Target: endoribonuclease YbeY

Target sequence: MNQATETPAEIDLDIQRVVDHPGVPGDDELRRWAEAALAGQGAVMVNVRIVDEAEGWALNKQWRQRDSATNVLSFPADAPPVDGVRVLGDVVLCAPVIQREAVEQGKEVSHHWAHLLIHGLLHLLGYDHIDGAKAEVMEAREVELLAVLGISDPY

Starting minibinder: MMEKAAKAIEEMLELVKKYGSYFSEKRLKVAKKYKKRFEEMDKTEEEAKKGLLLVKEFIMFLKLDIEEKQKQ

The two are predicted to dock like this:
């Protein structure tokens, strides 16, 4: 029986800023939000890519067959852990779409970013919202995590 | 489907060989995990199809990384 301290939880997060966009949260804030969302998941690796609308559109069209830019896309790695490290995959965040949505919805920009990052990370963990019951489970988890971060329910 | 999955793995490994210095250590570790997954997987069409999709998405990210480095 292994003690919890023998396999320390560790989040290996890369942040790729493809765009220089005002209002994109800093690395420290993104890491703090990711650490909250991934707490208790053991040793994990994840990449976050922040893109413009053109790349967001191209990825959504090519890999999800949707002819639009979207706020967040998740690409789960779906591989079993090797050497005790779990590869979660990639989350792609479209900065102009997120910024526009925050304004249109009257949300604080940083709060909207936190929500969408958490949303994308939960998809990497296997949550989905294909039907009403699964949507309620995922949304409840999002609200719980946001509350830990001091962010009000976005729903 | 096994042939397509093997071909995708070969493409991934060729990119790593040619452009490995462009990639983060995390990307290189993921490439090794996908190679190992392919070598150890059950030889079924279902497992091959699943592995093929994962590797193709990963190759897309490797190519994006290459493009970003070439702009610098």
């Amino acid at each position: 029986m292994n003690q919890a301290t023998e396999t320390p939880a560790e989040i290996d997060l890369d942040i790729q800023r493809v765009v220089d966009h005002p209002g994109v949260p800093g690395d420290d804030e993104l890491r703090r939000w990711a650490e909250a969302a991934l707490a208790g998941q053991g040793a994990v690796m994840v990449n976050v890519r922040i893109v413009d609308e053109a790349e967001g559109w191209a990825l959504n069209k090519q890999w999800r067959q949707r002819d639009s830019a979207t706020n967040v896309l998740s690409f789960p790695a779906d591989a079993p852990p090797v050497d005790g490290v779990r590869v979660l995959g990639d989350v792609v965040l479209c900065a102009p779409v997120i910024q526009r949505e925050a304004v249109e919805q009257g949300k604080e920009v940083s709060h909207h970013w936190a929500h969408l990052l958490i949303h994308g990370l939960l998809h990497l963990l296997g949550y989905d919202h294909i039907d009403g019951a699964k949507a309620e489970v995922m949304e409840a988890r999002e609200v719980e995590l946001l509350a830990v971060l001091g962010i009000s329910d976005p729903y | 489907m096994m042939e397509k999955a093997a071909k995708a793995i070969e493409e991934m490994l060729e990119l790593v060989k040619k452009y490995g210095s462009y990639f983060s250590e995390k990307r290189l570790k993921v490439a090794k995990k996908y190679k190992k997954r392919f070598e150890e997987m059950d030889k079924t069409e279902e497992e091959a199809k699943k592995g093929l999709l994962l590797v193709k998405e990963f190759i897309m990210f490797l190519k994006l990384d290459i493009e970003e480095k070439q702009k610098q």

All structures, and all effects of mutations on binding, were computed rather than measured.

## Trial 1: M60V

M60V was expected to weaken binding relative to the starting design. In the binder's third helix, M60 had rested against target residues L59, W63 and F75, whereas the valine variant could not be placed reliably on the target. Valine is also nonpolar, but it is shorter and branches close to the backbone, so it probably lacked the reach to fill this patch. The starting design remained the current lead.

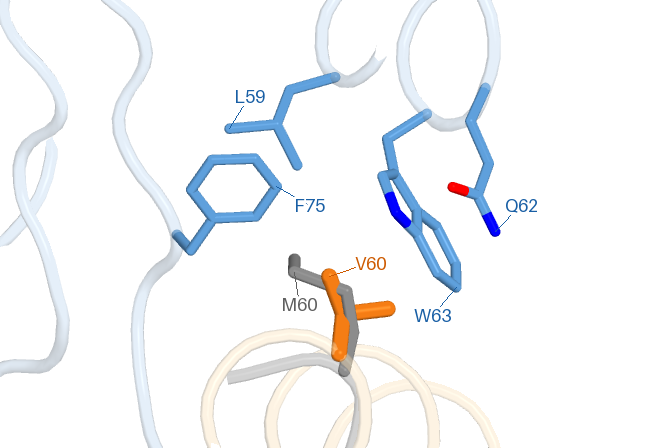
M60V beside target residues L59, Q62, W63 and F75, with the old side chain in gray, the new one in orange and the target's residues in blue. Throughout, dashed lines are the polar contacts of just the one model drawn; only those that persist from model to model count as bonds in the text.

## Trial 2: E57P

The computed verdict on E57P was improved binding, and the variant became the current lead. E57, in helix 3, had contacted the target's W63 and F75 and formed a salt bridge with its R64. Proline kept the aromatic contacts but gave up that bridge, and the bridge from binder K50 to target D78 also disappeared. A compact nonpolar ring may suit the aromatic surface better than a carboxylate, although the contacts alone did not explain the gain.

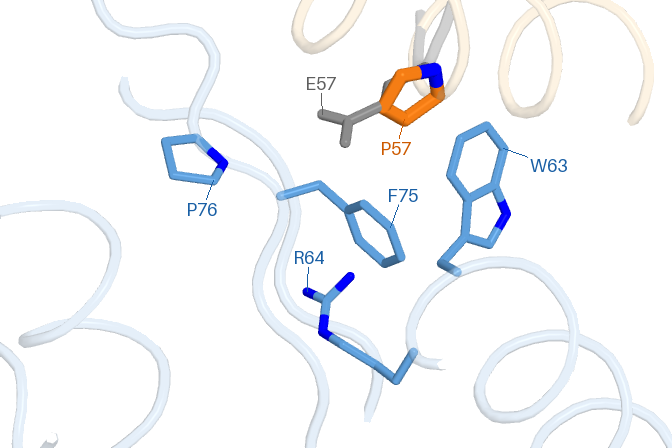
E57P with target residues W63, R64, F75 and P76.

## Trial 3: F61R

As a result of F61R, predicted affinity fell sharply. The helix 3 phenylalanine had lain against target F75, D90 and V92, and its replacement left no dependable model of the complex. Arginine could in principle pair with D90, but that possibility apparently did not offset putting a charge against the nonpolar F75 and V92.

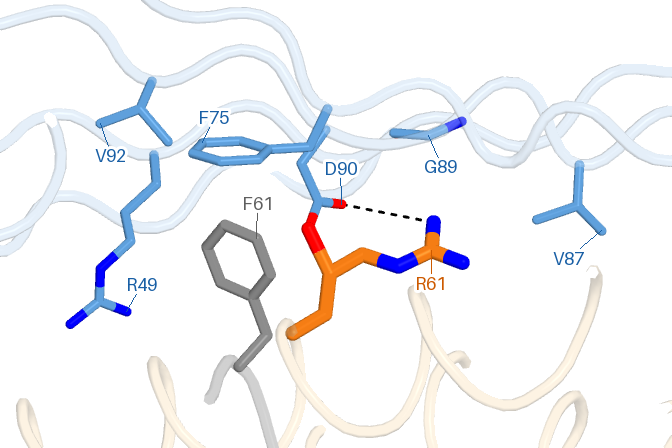
F61R among target residues R49, F75, D90 and V92.

## Trial 4: S24V

S24V rendered the modelled binder far less sticky toward the target. S24 sat in a binder loop and only grazed target D14, yet the valine variant had no well-defined binding position. So slight a contact did not account for the size of the loss. The loop may need a small polar residue beside the target's carboxylate.

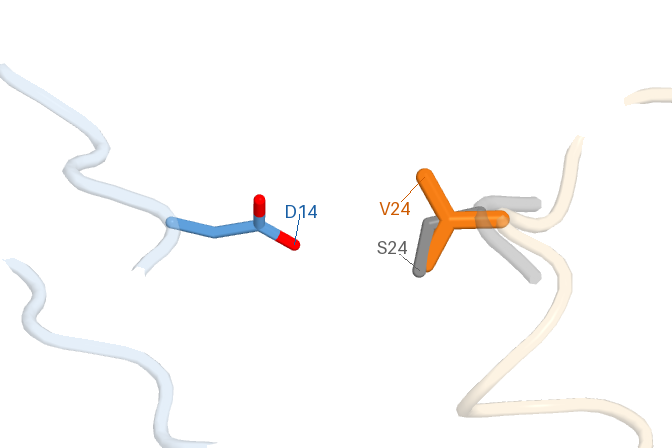
S24V next to target residue D14.

## Trial 5: D65S

Relative to the current lead, D65S greatly weakened the predicted association. D65, in binder helix 3, had formed a hydrogen bond with target Q16, and with serine the binder's placement became uncertain. Serine can also form hydrogen bonds, but it may have been too short here, and it removed a negative charge near target R49.

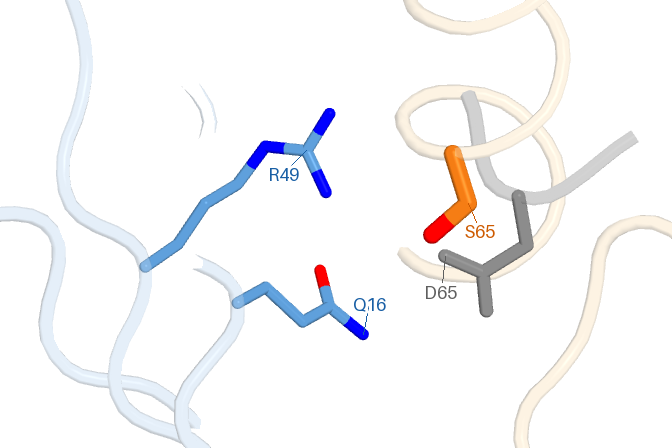
D65S with target residues Q16 and R49.

## Trial 6: R27Y

R27Y was expected to weaken binding severely. From binder helix 2, R27 had formed a salt bridge with target D90, and no convincing complex emerged with tyrosine. A rigid, neutral ring cannot reproduce that charge pairing, which probably contributed to the loss.

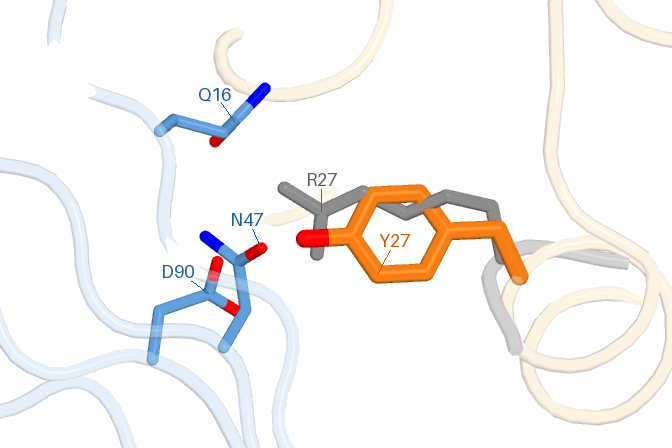
R27Y near target Q16, N47 and D90, with the variant superimposed on the earlier design's pose.

## Trial 7: K26H

The computed verdict on K26H was much improved binding, and it joined E57P in the current lead. K26, in helix 2, had contacted target D12, D14 and M45, forming salt bridges with the aspartates. Histidine stayed against these strand residues, exchanged the bridges for a hydrogen bond to D12, and also reached target V46.

Nearby, binder S24 gained a hydrogen bond to target D14, while binder R27 gained one to target Q16 and a contact with N47. In helix 3, K56 lost contact with target W63, and P57 with target F75. The compact ring may have let the loop and helix 2 settle more closely on the target's strands, outweighing those losses.

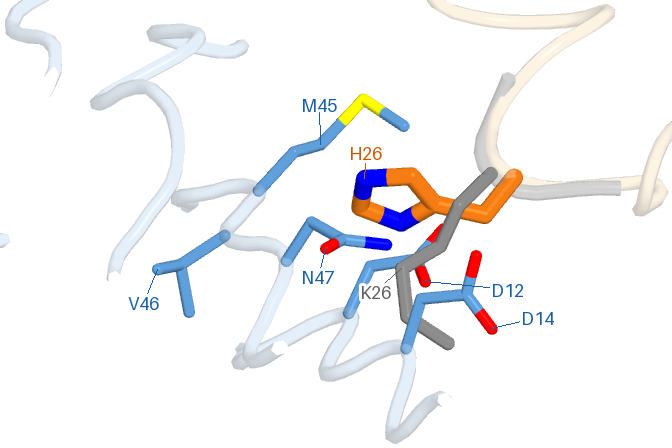
K26H with target D12, D14, M45, V46 and N47, the earlier binder superimposed on the variant's pose.

## Trial 8: K33I

With K33I, predicted affinity held roughly steady, and the current lead kept its lysine. K33, in helix 2, had touched target M45, V82 and V85 and donated a hydrogen bond to the V82 backbone. Isoleucine lost that bond and the M45 contact but lay against V82, V85 and V87. A nonpolar fit among the valines plausibly compensated for what was lost.

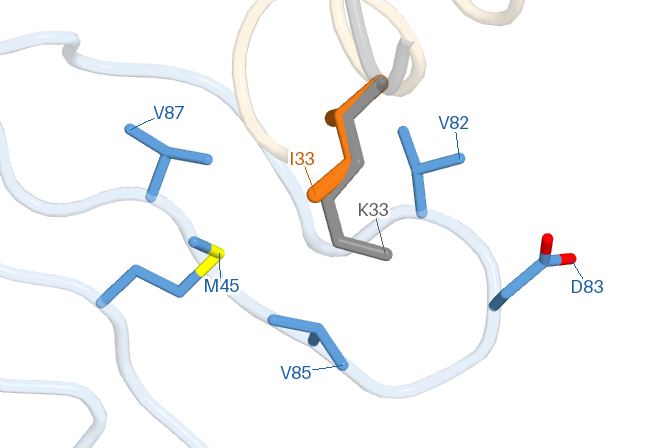
K33I among target residues M45, V82, V85 and V87.

## Trial 9: S24K

S24K was predicted to make the binder adhere far less well. The loop serine now formed a hydrogen bond with target D14, and the lysine variant could not be positioned with confidence. Although a positive charge might seem suited to an aspartate, the result suggested that small size and hydrogen-bond geometry mattered more, consistent with S24V.

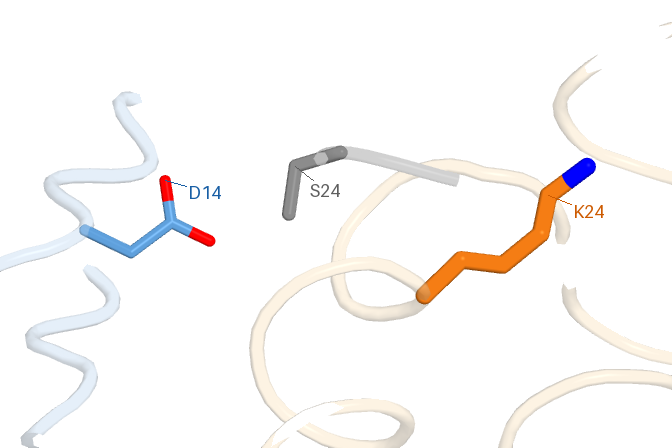
S24K beside target D14, with the variant overlaid on the earlier design's pose.

## Trial 10: V30A

Relative to the current lead, V30A markedly weakened the modelled association. V30, in helix 2, had spanned target M45 and V87, whereas alanine reached only V87. Elsewhere, binder L54 traded target A79 for D78, binder P57 regained target F75, and binder K36 no longer rested against target D83. Trimming the valine probably left a gap in the nonpolar contact that these shifts did not make up for.

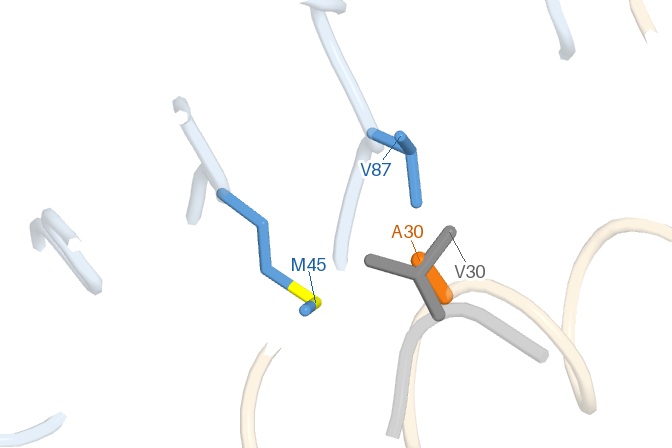
V30A with target residues M45 and V87.

## Trial 11: R27E

R27E was expected to reduce binding steeply. Binder R27 had formed a salt bridge with target D90, a hydrogen bond with Q16 and a contact with N47, despite lying near the target's positively charged R49. Glutamate gave no trustworthy bound arrangement. Any relief of repulsion from R49 was presumably outweighed by losing the bridge and setting a negative charge near D90.

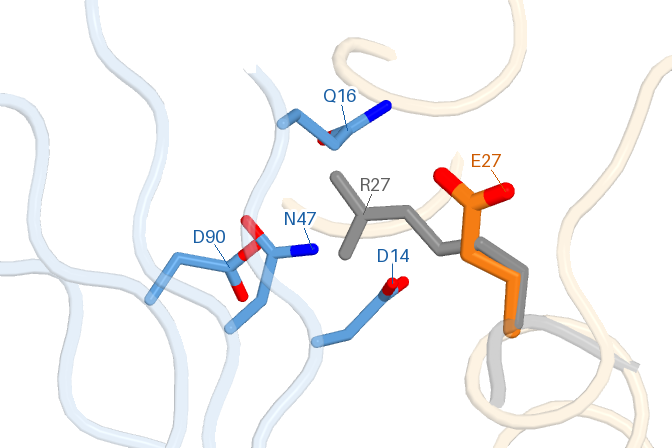
R27E near target D14, Q16, N47 and D90, with the variant overlaid on the earlier design's pose.

## Trial 12: F61K

The computed verdict on F61K was greatly reduced binding. In the current lead, F61 was seated against target R49, F75, D90 and V92, and with lysine the binding mode was unresolved. As with arginine, a flexible charged side chain seemed a poor substitute for a broad nonpolar ring, even with an aspartate nearby.

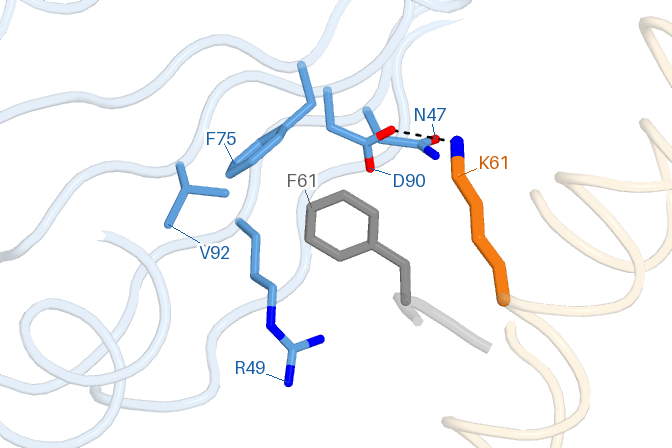
F61K among target residues N47, R49, F75, D90 and V92.

## Trial 13: K29R

After K29R, predicted affinity was about the same, and the mutation was not carried forward. K29, in binder helix 2, had formed a salt bridge with target D12 and leaned on M45. Arginine kept the bridge without the M45 contact, suggesting that charge pairing was the more important role of this position.

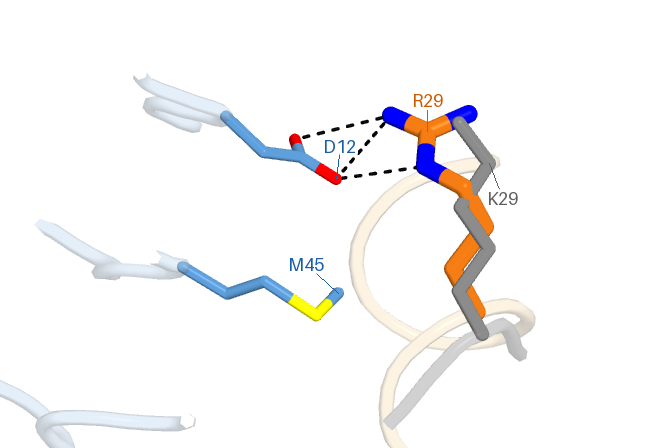
K29R with target residues D12 and M45.

## Trial 14: F61M

F61M left the modelled binder less sticky toward the target. Methionine preserved the phenylalanine's contacts with target F75 and D90 but lost those with R49 and V92. The penalty was milder than for arginine or lysine, which suggested that nonpolar character supplied part of what this position needed and the ring's breadth supplied more.

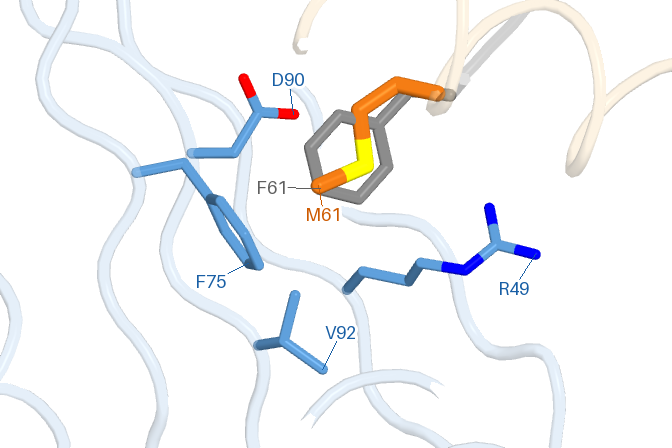
F61M beside target residues R49, F75, D90 and V92.

## Trial 15: S24Y

Compared with the current lead, S24Y greatly weakened the predicted association. The binder's loop serine had bonded to target D14, and no reliable complex was obtained with tyrosine. Tyrosine retains a hydroxyl but carries it at the far end of a bulky ring. Like valine and lysine, it may simply have been too large for this site.

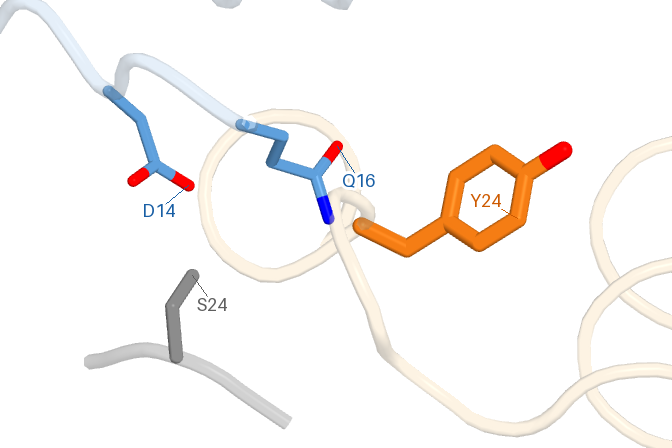
S24Y near target D14 and Q16, with the variant superimposed on the earlier design's pose.

## Trial 16: R27S

R27S was expected to weaken binding. Serine gave up the binder arginine's interactions with target Q16, N47 and D90 and merely brushed D14. The loss was smaller than with tyrosine or glutamate, perhaps because serine removed useful contacts without adding a bulky ring or a negative charge.

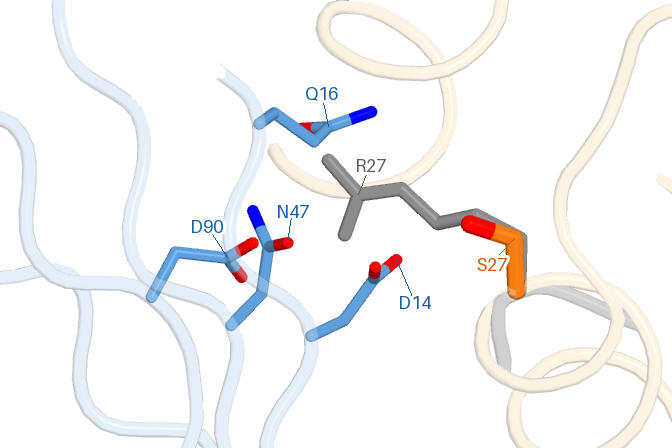
R27S with target residues D14, Q16, N47 and D90.

## Trial 17: K29L

The computed verdict on K29L was much reduced binding. Leucine kept the lysine's contact with target M45 and added V87, but lost the salt bridge to D12. Binder R27 also lost its contacts with target Q16 and N47, along with its proximity to R49. New contacts formed from binder K33, L54 and K56 to target A79, D78 and W63, respectively. Together with K29R, this suggested that a positive charge at position 29 helped hold helix 2 against the target's strands.

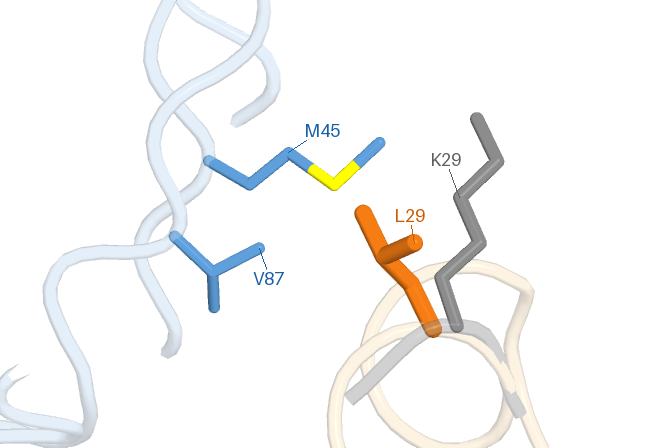
K29L beside target M45 and V87, with the earlier binder overlaid on the variant's pose.

## The best design and what the target favors

The best design carried E57P+K26H and was predicted to bind far better than the starting design, with a confidently modelled interface.

Final sequence: MMEKAAKAIEEMLELVKKYGSYFSEHRLKVAKKYKKRFEEMDKTEEEAKKGLLLVKPFIMFLKLDIEEKQKQ

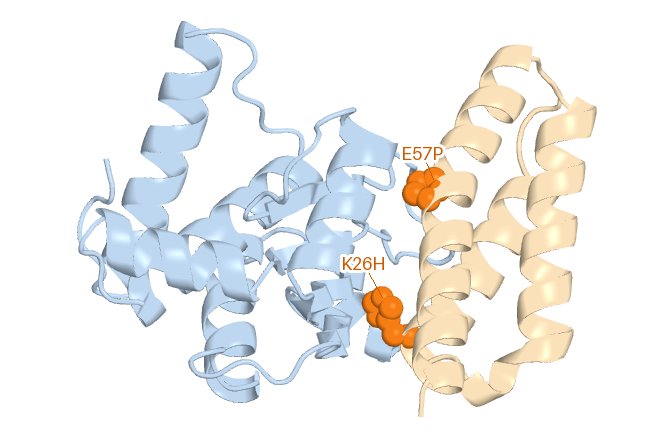
The whole final complex, with the target in pale blue, the binder in pale orange and the side chains changed by E57P+K26H as orange spheres.

Along the target's acidic strand surface, the predictions favored polar binder residues of particular shapes: a small serine at 24 for target D14, histidine at 26 against D12, M45 and V46, and arginine at 27 for D90 and Q16. They also favored lysine or arginine at binder position 29 for target D12, and aspartate at 65, which engaged target Q16 and R49 in the final complex.

On the nonpolar surfaces, they favored binder valine at 30 against target M45 and V87, a long methionine at 60 against L59, W63 and F75, and phenylalanine at 61 against F75 and V92. Proline was preferred to glutamate at 57, beside target W63, while position 33 accepted lysine or isoleucine.

In the binder, the predictions argued against enlarging residue 24, shortening 30, 60 or 65, removing the positive charge at 27 or 29, and replacing the ring at 61, especially with a positively charged side chain.